The starting design was a 65-residue minibinder directed at the flagellar motor switch protein FliN-like C-terminal domain-containing protein from Sulfurovum. All structures and binding effects described here were predicted by computation, and none was measured.

Target sequence: MKAENQALRLERLMQKHQCHPEYEVCFPPVSVKKSALKKLTAGDLLLLGLEHMELQLLSKEDGCAKAVLSSYDKGMTIRITEHLKSPVKHVDSKKYKNLLISLGKLNSRVLEIGHTVETMQIDPEKVLLYAEEKLLAKGRLVTVDDEIAVEIKEVKEI

Starting binder sequence: SIAKIKKVELSGKTWYTSEYRDKIFLISEEGEVIIVDSKNKLNVKQIEDEDVDFFLEFRKEILGQ

The two are predicted to dock like this:
Amino acid sequence: MKAENQALRLERLMQKHQCHPEYEVCFPPVSVKKSALKKLTAGDLLLLGLEHMELQLLSKEDGCAKAVLSSYDKGMTIRITEHLKSPVKHVDSKKYKNLLISLGKLNSRVLEIGHTVETMQIDPEKVLLYAEEKLLAKGRLVTVDDEIAVEIKEVKEI
Amino acid sequence: SIAKIKKVELSGKTWYTSEYRDKIFLISEEGEVIIVDSKNKLNVKQIEDEDVDFFLEFRKEILGQ
């Protein structure tokens, strides 16, 4: 009895301490010409090459899972569709830079295929674009000619 | 010659889109213009010579100019 109460108390404290892993919720990387990226400005559109909301969950740049996103009432639902075994690598070339396009963070203990997570942390109106781990721009998701794109709202200097 | 015209809402405005060659052309109801290179995924800042006739026809279709 007393040992069980102590174990339950400890478990509650660990859960209160938010021992949930954190993942970056991202689109697949997009390669863009470096010359075009230097001219990026508010109002520009970045095409993602996707017709559907196919996402990757990353932990410290390592791919952990693939997922799909759908809207739900006042939030978003993320369904795990596949596990990733290899790190997601961003490989630049002489003329092209890979962008990481983030929708935000997700805390979850479970990444089993078919698992769903409802969250208010993901907002299609708040998209972050990174290159080399530096924030380049902020934008929002739009659909252009049946393709998912990012409308650039703000470009960071440097 | 304007094959498909679609609509999209951007920045609180209606925009009309049409794809031509390797670009997507967008014209707002107020006459603003965006051109996106489908290959390079980003906007282009100027109209290429081979696209001029298409652009003028598209603009006329949307704005009546």
């Amino acid at each position: 009895m007393k040992a069980e109460n102590q174990a339950l108390r400890l478990e509650r404290l660990m859960q209160k301490h938010q021992c949930h892993p954190e993942y970056e919720v991202c689109f697949p990387p997009v390669s863009v010409k470096k010359s075009a990226l230097k001219k990026l400005t508010a109002g520009d559109l970045l095409l993602l090459g996707l017709e559907h909301m196919e996402l990757q969950l990353l932990s410290k740049e390592d791919g952990c899972a693939k997922a799909v996103l759908s809207s739900y009432d006042k939030g978003m639902t993320i369904r795990i569709t596949e596990h990733l075994k290899s790190p997601v690598k961003h490989v630049d070339s002489k003329k092209y830079k890979n962008l990481l396009i983030s929708l935000g963070k997700l805390n979850s203990r479970v990444l089993e295929i078919g698992h769903t997570v409802e969250t208010m942390q993901i907002d299609p109106e708040k998209v972050l674009l990174y290159a080399e781990e530096k924030l380049l721009a902020k934008g929002r998701l739009v659909t252009v000619d049946d393709e998912i794109a990012v409308e650039i709202k703000e470009v960071k200097e440097i | 010659s304007i094959a498909k015209i679609k609509k999209v809402e951007l920045s609180g405005k209606t925009w009309y889109t049409s794809e031509y060659r390797d670009k997507i052309f967008l014209i707002s109801e107020e006459g603003e213009v965006i051109i996106v290179d489908s290959k390079n995924k980003l906007n282009v800042k100027q109209i290429e010579d081979e696209d001029v006739d298409f652009f003028l026809e598209f603009r006329k279709e949307i704005l009546g100019q």

The binder's fifth strand lay alongside target residues D44 to L47. Binder K41 paired with the backbone of target L47, binder L42 sat among nonpolar side chains, and binder N43 and K45 engaged target D44. Binder L10, L26 and V36 gathered around target L45. Nearby, binder K6 formed salt bridges with the target's acidic loop at D145 and D146, while binder E19 placed a like charge close to that loop.

## Variant 1: K41N

Binder K41 rested against target V30 and L47 and shared a backbone hydrogen bond with the latter. Were the binder to take on K41N, the predicted result would be a loss of binding. No reliable bound structure emerged. Asparagine may be too short and polar to cover those residues as the hydrocarbon stem of lysine did. The starting design remained the current lead.

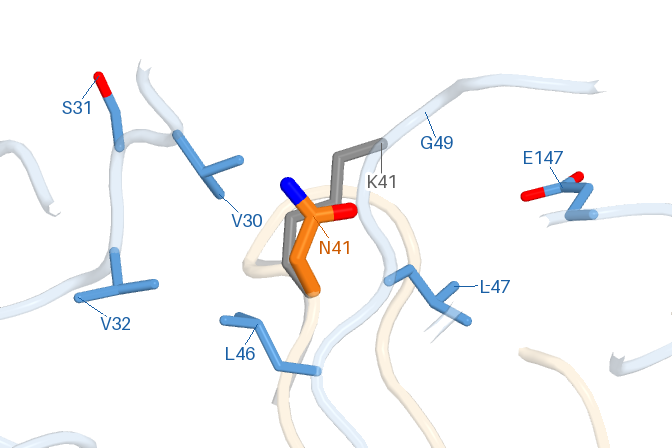
Binder K41N near target V30, L46 and L47, with the old side chain in gray, the new one in orange and target residues in blue. Throughout, dashed lines are the polar contacts of just the one model drawn; the text counts only contacts that most of the models share.

## Variant 2: L10Y

Binder L10, in the first strand, contacted target L45 and V142. The computed binding outlook for L10Y was negative. The variant could not be placed on the target with confidence, but a plausible reading is that the larger, rigid tyrosine ring fitted poorly where leucine had sat.

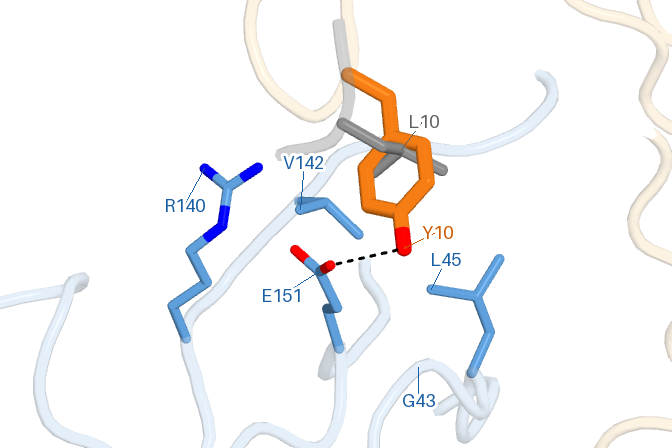
Binder L10Y with target L45, R140, V142 and E151.

## Variant 3: L42K

Binder L42, in the fifth strand, was nestled among target V32, A36, L37 and L46. For the binder in complex with the target, L42K was predicted to reduce affinity. Its binding geometry was uncertain. Burying a charge among nonpolar groups costs it its contact with water, which probably counted against lysine here.

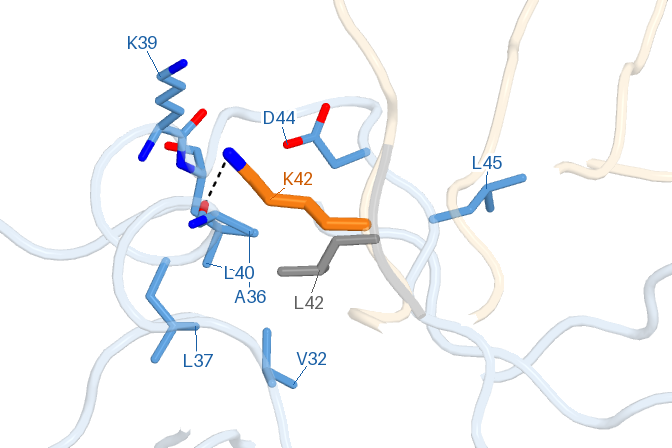
Binder L42K beside target V32, A36 and L37.

## Variant 4: L42K/N43E

This variant paired L42K, at the same nonpolar patch, with N43E. Binder N43 had hydrogen-bonded to target D44 and to the backbone of target L45. With both substitutions, the expected result was weaker binding, and no dependable model of the complex was obtained. Glutamate may have been repelled by target D44, although L42K was already unfavorable alone and the share of N43E could not be separated.

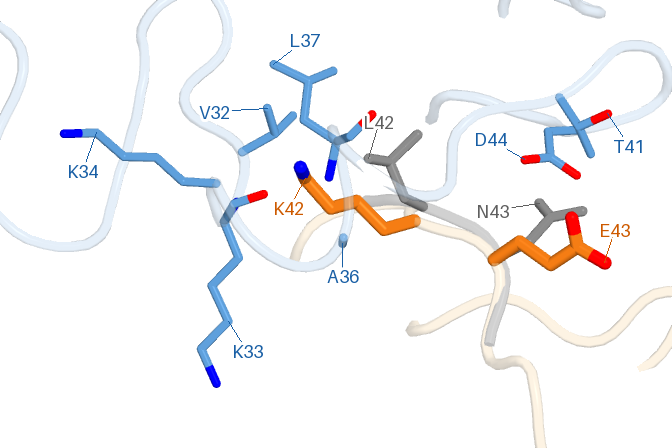
Binder L42K/N43E laid onto the starting design's pose, with target V32, A36, L37 and D44.

## Variant 5: S11R

Binder S11, in a loop, made hydrogen bonds to target E151 and K153. The predicted outlook for S11R was neutral. Arginine formed a salt bridge with target E151 and lay against target G43, hydrogen-bonding to its backbone, while binder I24 gained contact with target L47. The new interactions apparently only offset those given up, and the substitution was not carried forward.

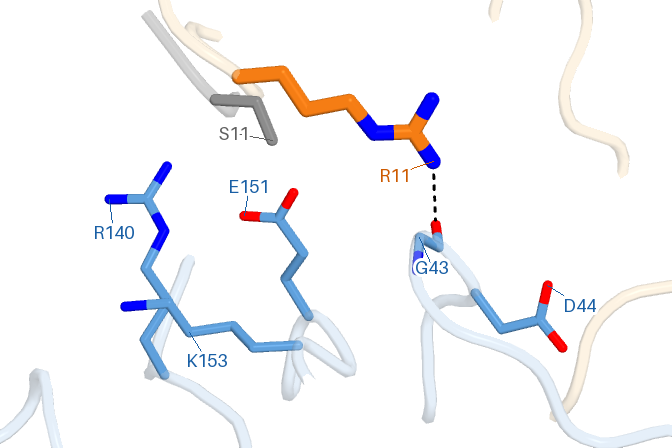
Binder S11R with target G43, E151 and K153.

## Variant 6: N43D

N43D turned the binder amide lying beside target D44 and L45 into a carboxylate of nearly the same shape. In the modelled complex, this was an affinity-reducing change. The new contacts could not be established. Aspartate lacks the side-chain hydrogen-bond donor of asparagine and would bring a negative charge next to target D44, either of which could account for the loss.

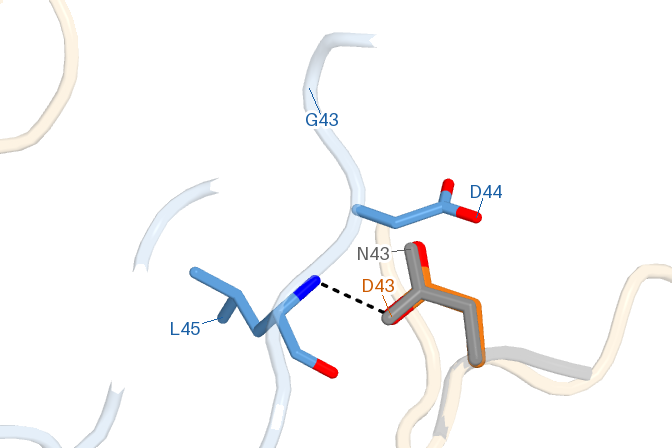
Binder N43D next to target G43, D44 and L45.

## Variant 7: N43P

Proline replaced binder N43, where the fifth strand ran past target D44 and L45. The predicted result was a loss of binding, with no well-defined bound arrangement. Proline has no backbone amide hydrogen and restricts the chain's conformation, so it probably disturbed the pairing between binder and target strands.

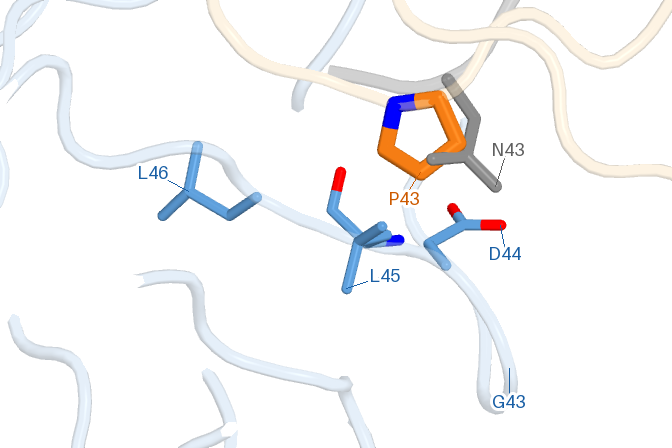
Binder N43P alongside target G43, D44, L45 and L46.

## Variant 8: N43V/K45M

Both substituted binder residues had engaged target D44, N43 through a hydrogen bond and K45 through a salt bridge. K45 had also touched target K39. The computed outlook for N43V/K45M was negative, and the binder's placement was unresolved. Neither new side chain can offer aspartate a comparable polar partner, which is a likely cause, but their individual effects were not isolated.

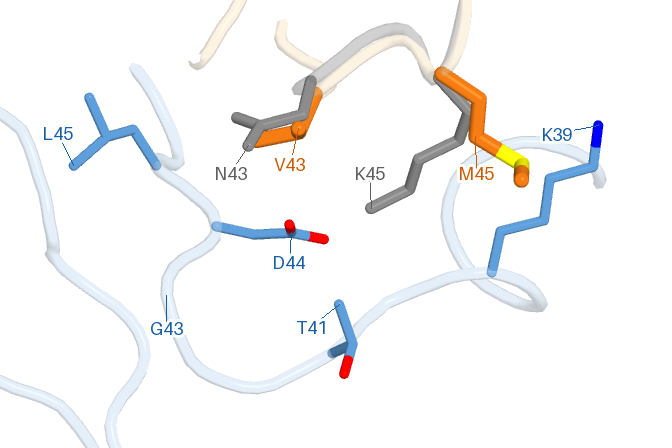
Binder N43V/K45M superimposed on the starting design's pose, with target K39, D44 and L45.

## Variant 9: N43T

N43T exchanged the binder asparagine bonded to target D44 and L45 for a branched residue bearing a hydroxyl group. It was predicted to enhance affinity greatly. Threonine gave up the hydrogen bond to target D44 but still lay against it, kept a hydrogen bond to the backbone of target L45, and added a backbone-to-backbone bond with that residue.

Threonine favors extended strands and may have tightened the pairing while remaining polar and uncharged. Valine has a similar shape without the hydroxyl, but it had been tested only together with K45M. The N43T variant became the current lead.

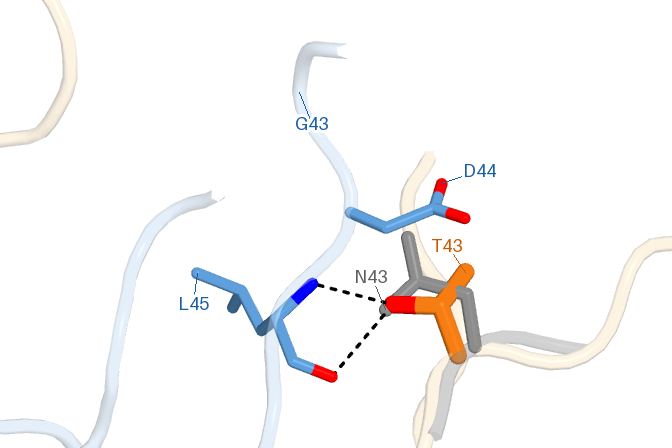
Binder N43T with target G43, D44 and L45.

## Variant 10: K41N

K41N was applied again, now alongside binder T43, with the original lysine still contacting target V30 and L47. The expected result was a large loss of binding relative to the current lead. Once more, no trustworthy complex was obtained. The added strand pairing at binder position 43 apparently could not compensate for removing the long side chain two residues away.

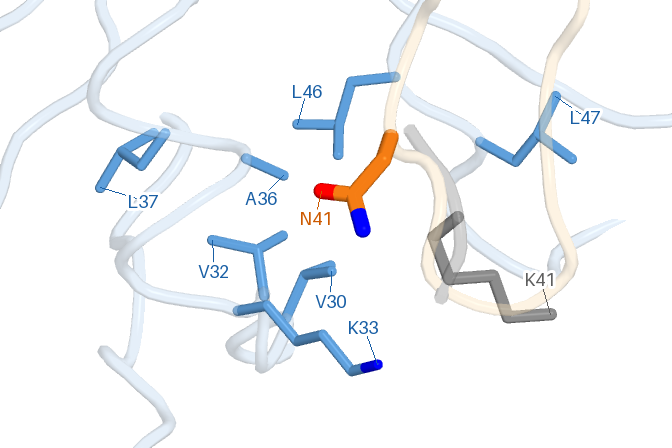
Binder K41N laid onto the pose of the N43T design, near target V30, L46 and L47.

## Variant 11: L10H/T17H

Binder L10 sat against target L45 and V142, and binder T17, in the second strand, hydrogen-bonded to target D145. The predicted outlook for L10H/T17H was strongly negative. H10 kept the same neighbors, H17 touched target D145 without the hydrogen bond, and binder L26 lost contact with target L45. A polar ring on a nonpolar surface and the missing hydrogen bond could each have contributed.

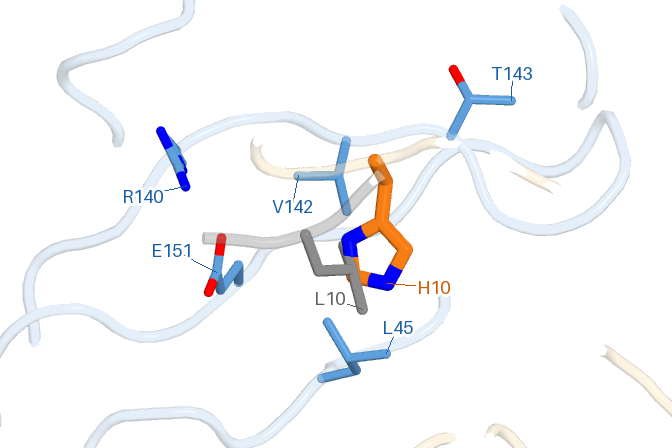
The L10H substitution in the binder, with target L45, R140, V142 and E151.

## Variant 12: K6R

In the current lead, binder K6 of the first strand touched target D145 without forming a salt bridge. K6R was computed to be an affinity-enhancing change. Arginine retained that contact, hydrogen-bonded to the backbone of target D145 and formed a salt bridge with target D146. Its longer reach and broad guanidinium group probably suited the acidic loop better. K6R was carried forward with N43T.

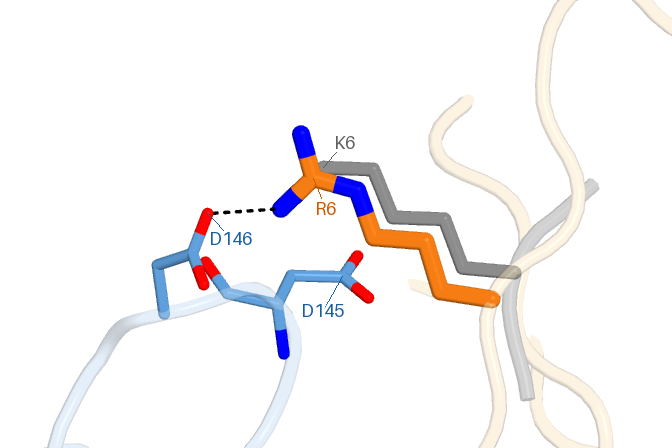
Binder K6R beside target D145 and D146.

## Variant 13: E19S/S38K

Binder E19, in the second strand, had no persistent contact with the target, and binder S38, in a loop, only grazed target L47. When the binder took on E19S/S38K, the predicted result was improved binding. S19 hydrogen-bonded to target D145, while K38 lay along target L47 and formed a salt bridge with target E147. Binder I24 gained contacts with target L47 and D145, and binder L26 reached target V144. In exchange, binder T17 lost its hydrogen bond to target D145, and binder K45 left target K39.

Removing a negative charge and adding a positive one near an acidic surface could both have helped, so neither substitution alone could be credited. Both joined K6R and N43T in the current lead.

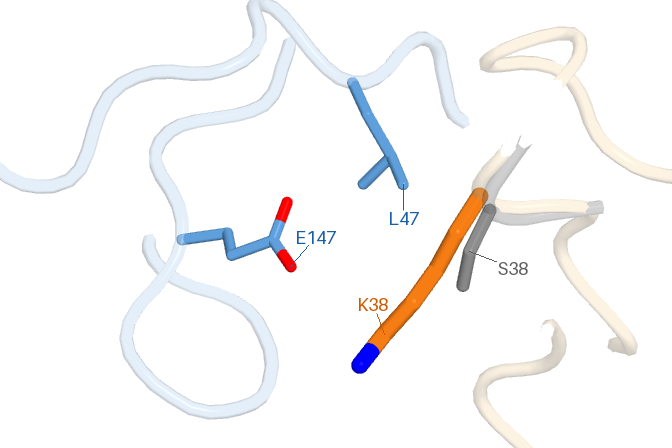
The S38K substitution in the binder, with target L47 and E147.

## Variant 14: L26M

Binder L26, in the third strand, contacted target L45 and V144. The modelled binding outlook for L26M was strongly negative. Methionine touched the same residues, and binder R6 even gained a salt bridge with target D145, so the contacts did not explain the result. The branched leucine may have filled this space better than a more flexible chain.

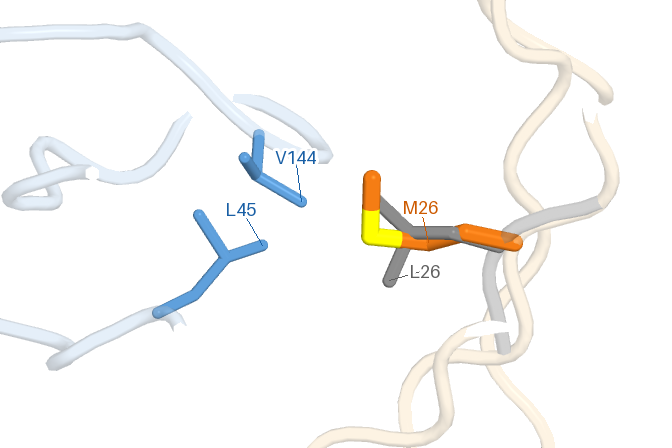
Binder L26M with target L45 and V144.

## Variant 15: K38L

Binder K38 combined packing against target L47 with a salt bridge to target E147. For this complex, K38L was predicted to lower affinity. Leucine lost the salt bridge and only brushed target L47. Binder I24 and L26 gave up the contacts gained with E19S/S38K, while binder T17 and K45 recovered theirs. Because binder S19 was still present, this reversal suggested that the lysine supported the surrounding packing as well as supplying charge.

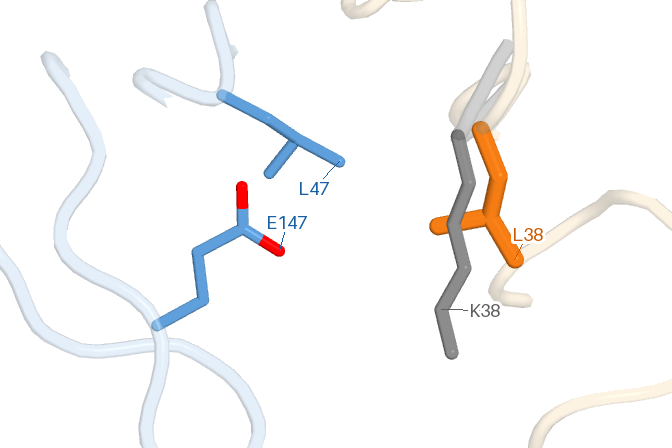
Binder K38L near target L47 and E147.

## Variant 16: L10A

In the current lead, binder L10 lay against target L45, V142 and E151. Were it shortened to alanine, the expected result would be a large loss of binding. A10 made only marginal contact with target R140, V142 and E151. Binder E9 lost its backbone hydrogen bond to target R140, although binder R6 gained a salt bridge with target D145. Alanine was probably too small to cover the nonpolar surface, and the tyrosine and histidine variants suggested that bulk alone was not enough.

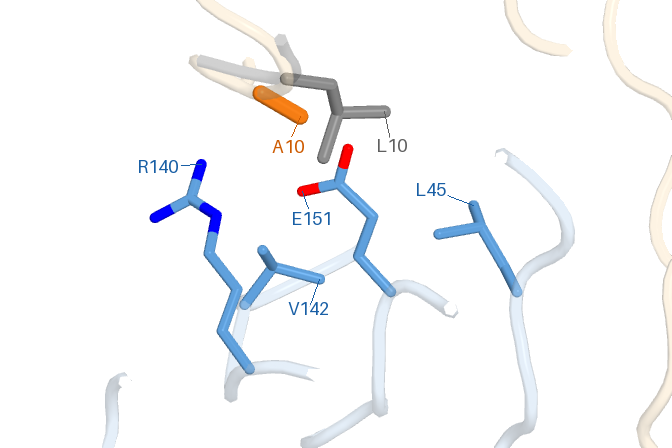
Binder L10A with target L45, R140, V142 and E151.

## Variant 17: K41Y

Binder K41 still rested on target V30 and L47 and paired with the backbone of the latter. The predicted outlook for K41Y was sharply negative. Tyrosine preserved all these interactions, leaving the loss unexplained by contacts. Taken with K41N, the result hinted that the length, flexibility or positive charge of lysine mattered here.

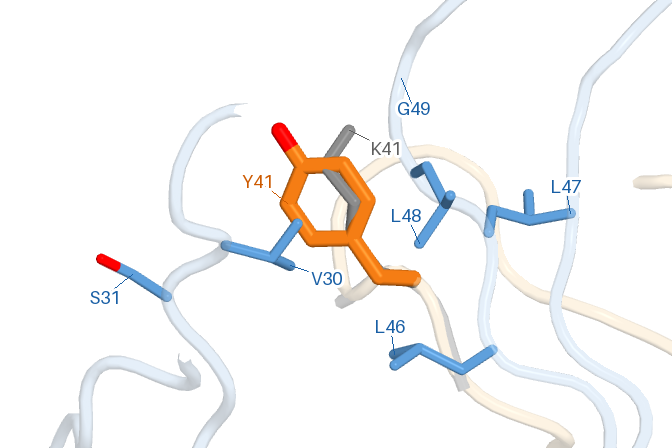
Binder K41Y beside target V30, S31 and L47.

## Variant 18: K38N/K41Y

This variant replaced both binder lysines that flanked target L47, one of which also reached target E147 and the other target V30. K38N/K41Y was computed to reduce affinity greatly, and no convincing bound structure was found. Asparagine cannot form the salt bridge to target E147, but K41Y alone had already caused a large predicted loss, so the effect of K38N remained unclear.

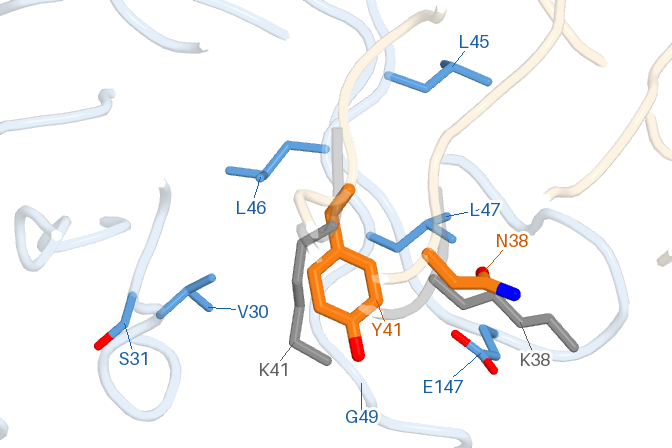
Binder K38N/K41Y with target V30, L47 and E147.

## Final design and target preferences

The best design overall was K6R/E19S/S38K/N43T. It was predicted to bind far better than the starting design, and its interface was modelled with confidence.

Final binder sequence: SIAKIRKVELSGKTWYTSSYRDKIFLISEEGEVIIVDKKNKLTVKQIEDEDVDFFLEFRKEILGQ

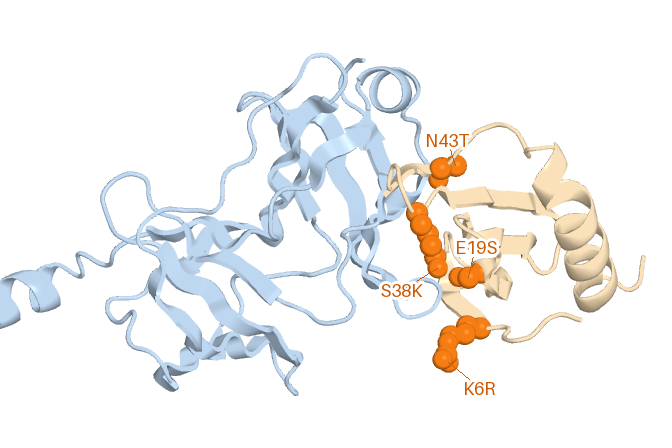
The whole final complex, with the target in pale blue, the binder in pale orange and the side chains of K6R/E19S/S38K/N43T as orange spheres.

The predictions favored a binder strand paired with the target backbone at L45 and L47. On the binder, this called for lysine at position 41, nonpolar leucine at 42 and small, polar, strand-forming threonine at 43. Beside that strand, binder L10, I24, L26, I34 and V36 covered the hydrophobic surface of target L45, L47, V142 and V144, with leucine preferred over the alternatives tried at binder positions 10 and 26. The target's acidic stretch from D145 to E147 was best met by positive charges and hydrogen-bond donors, namely binder R6 and the jointly introduced S19 and K38, while binder K45 paired with target D44.

The predictions disfavored lysine at binder position 42, an acid or proline at 43, asparagine or tyrosine at 41, leucine at 38, methionine at 26, and a ring or a very small side chain at 10. Removing the polar side chains at binder positions 43 and 45 together was also unfavorable. At positions 26 and 41, touching the same target residues did not preserve predicted binding, so even replacements that keep the contacts there warrant caution.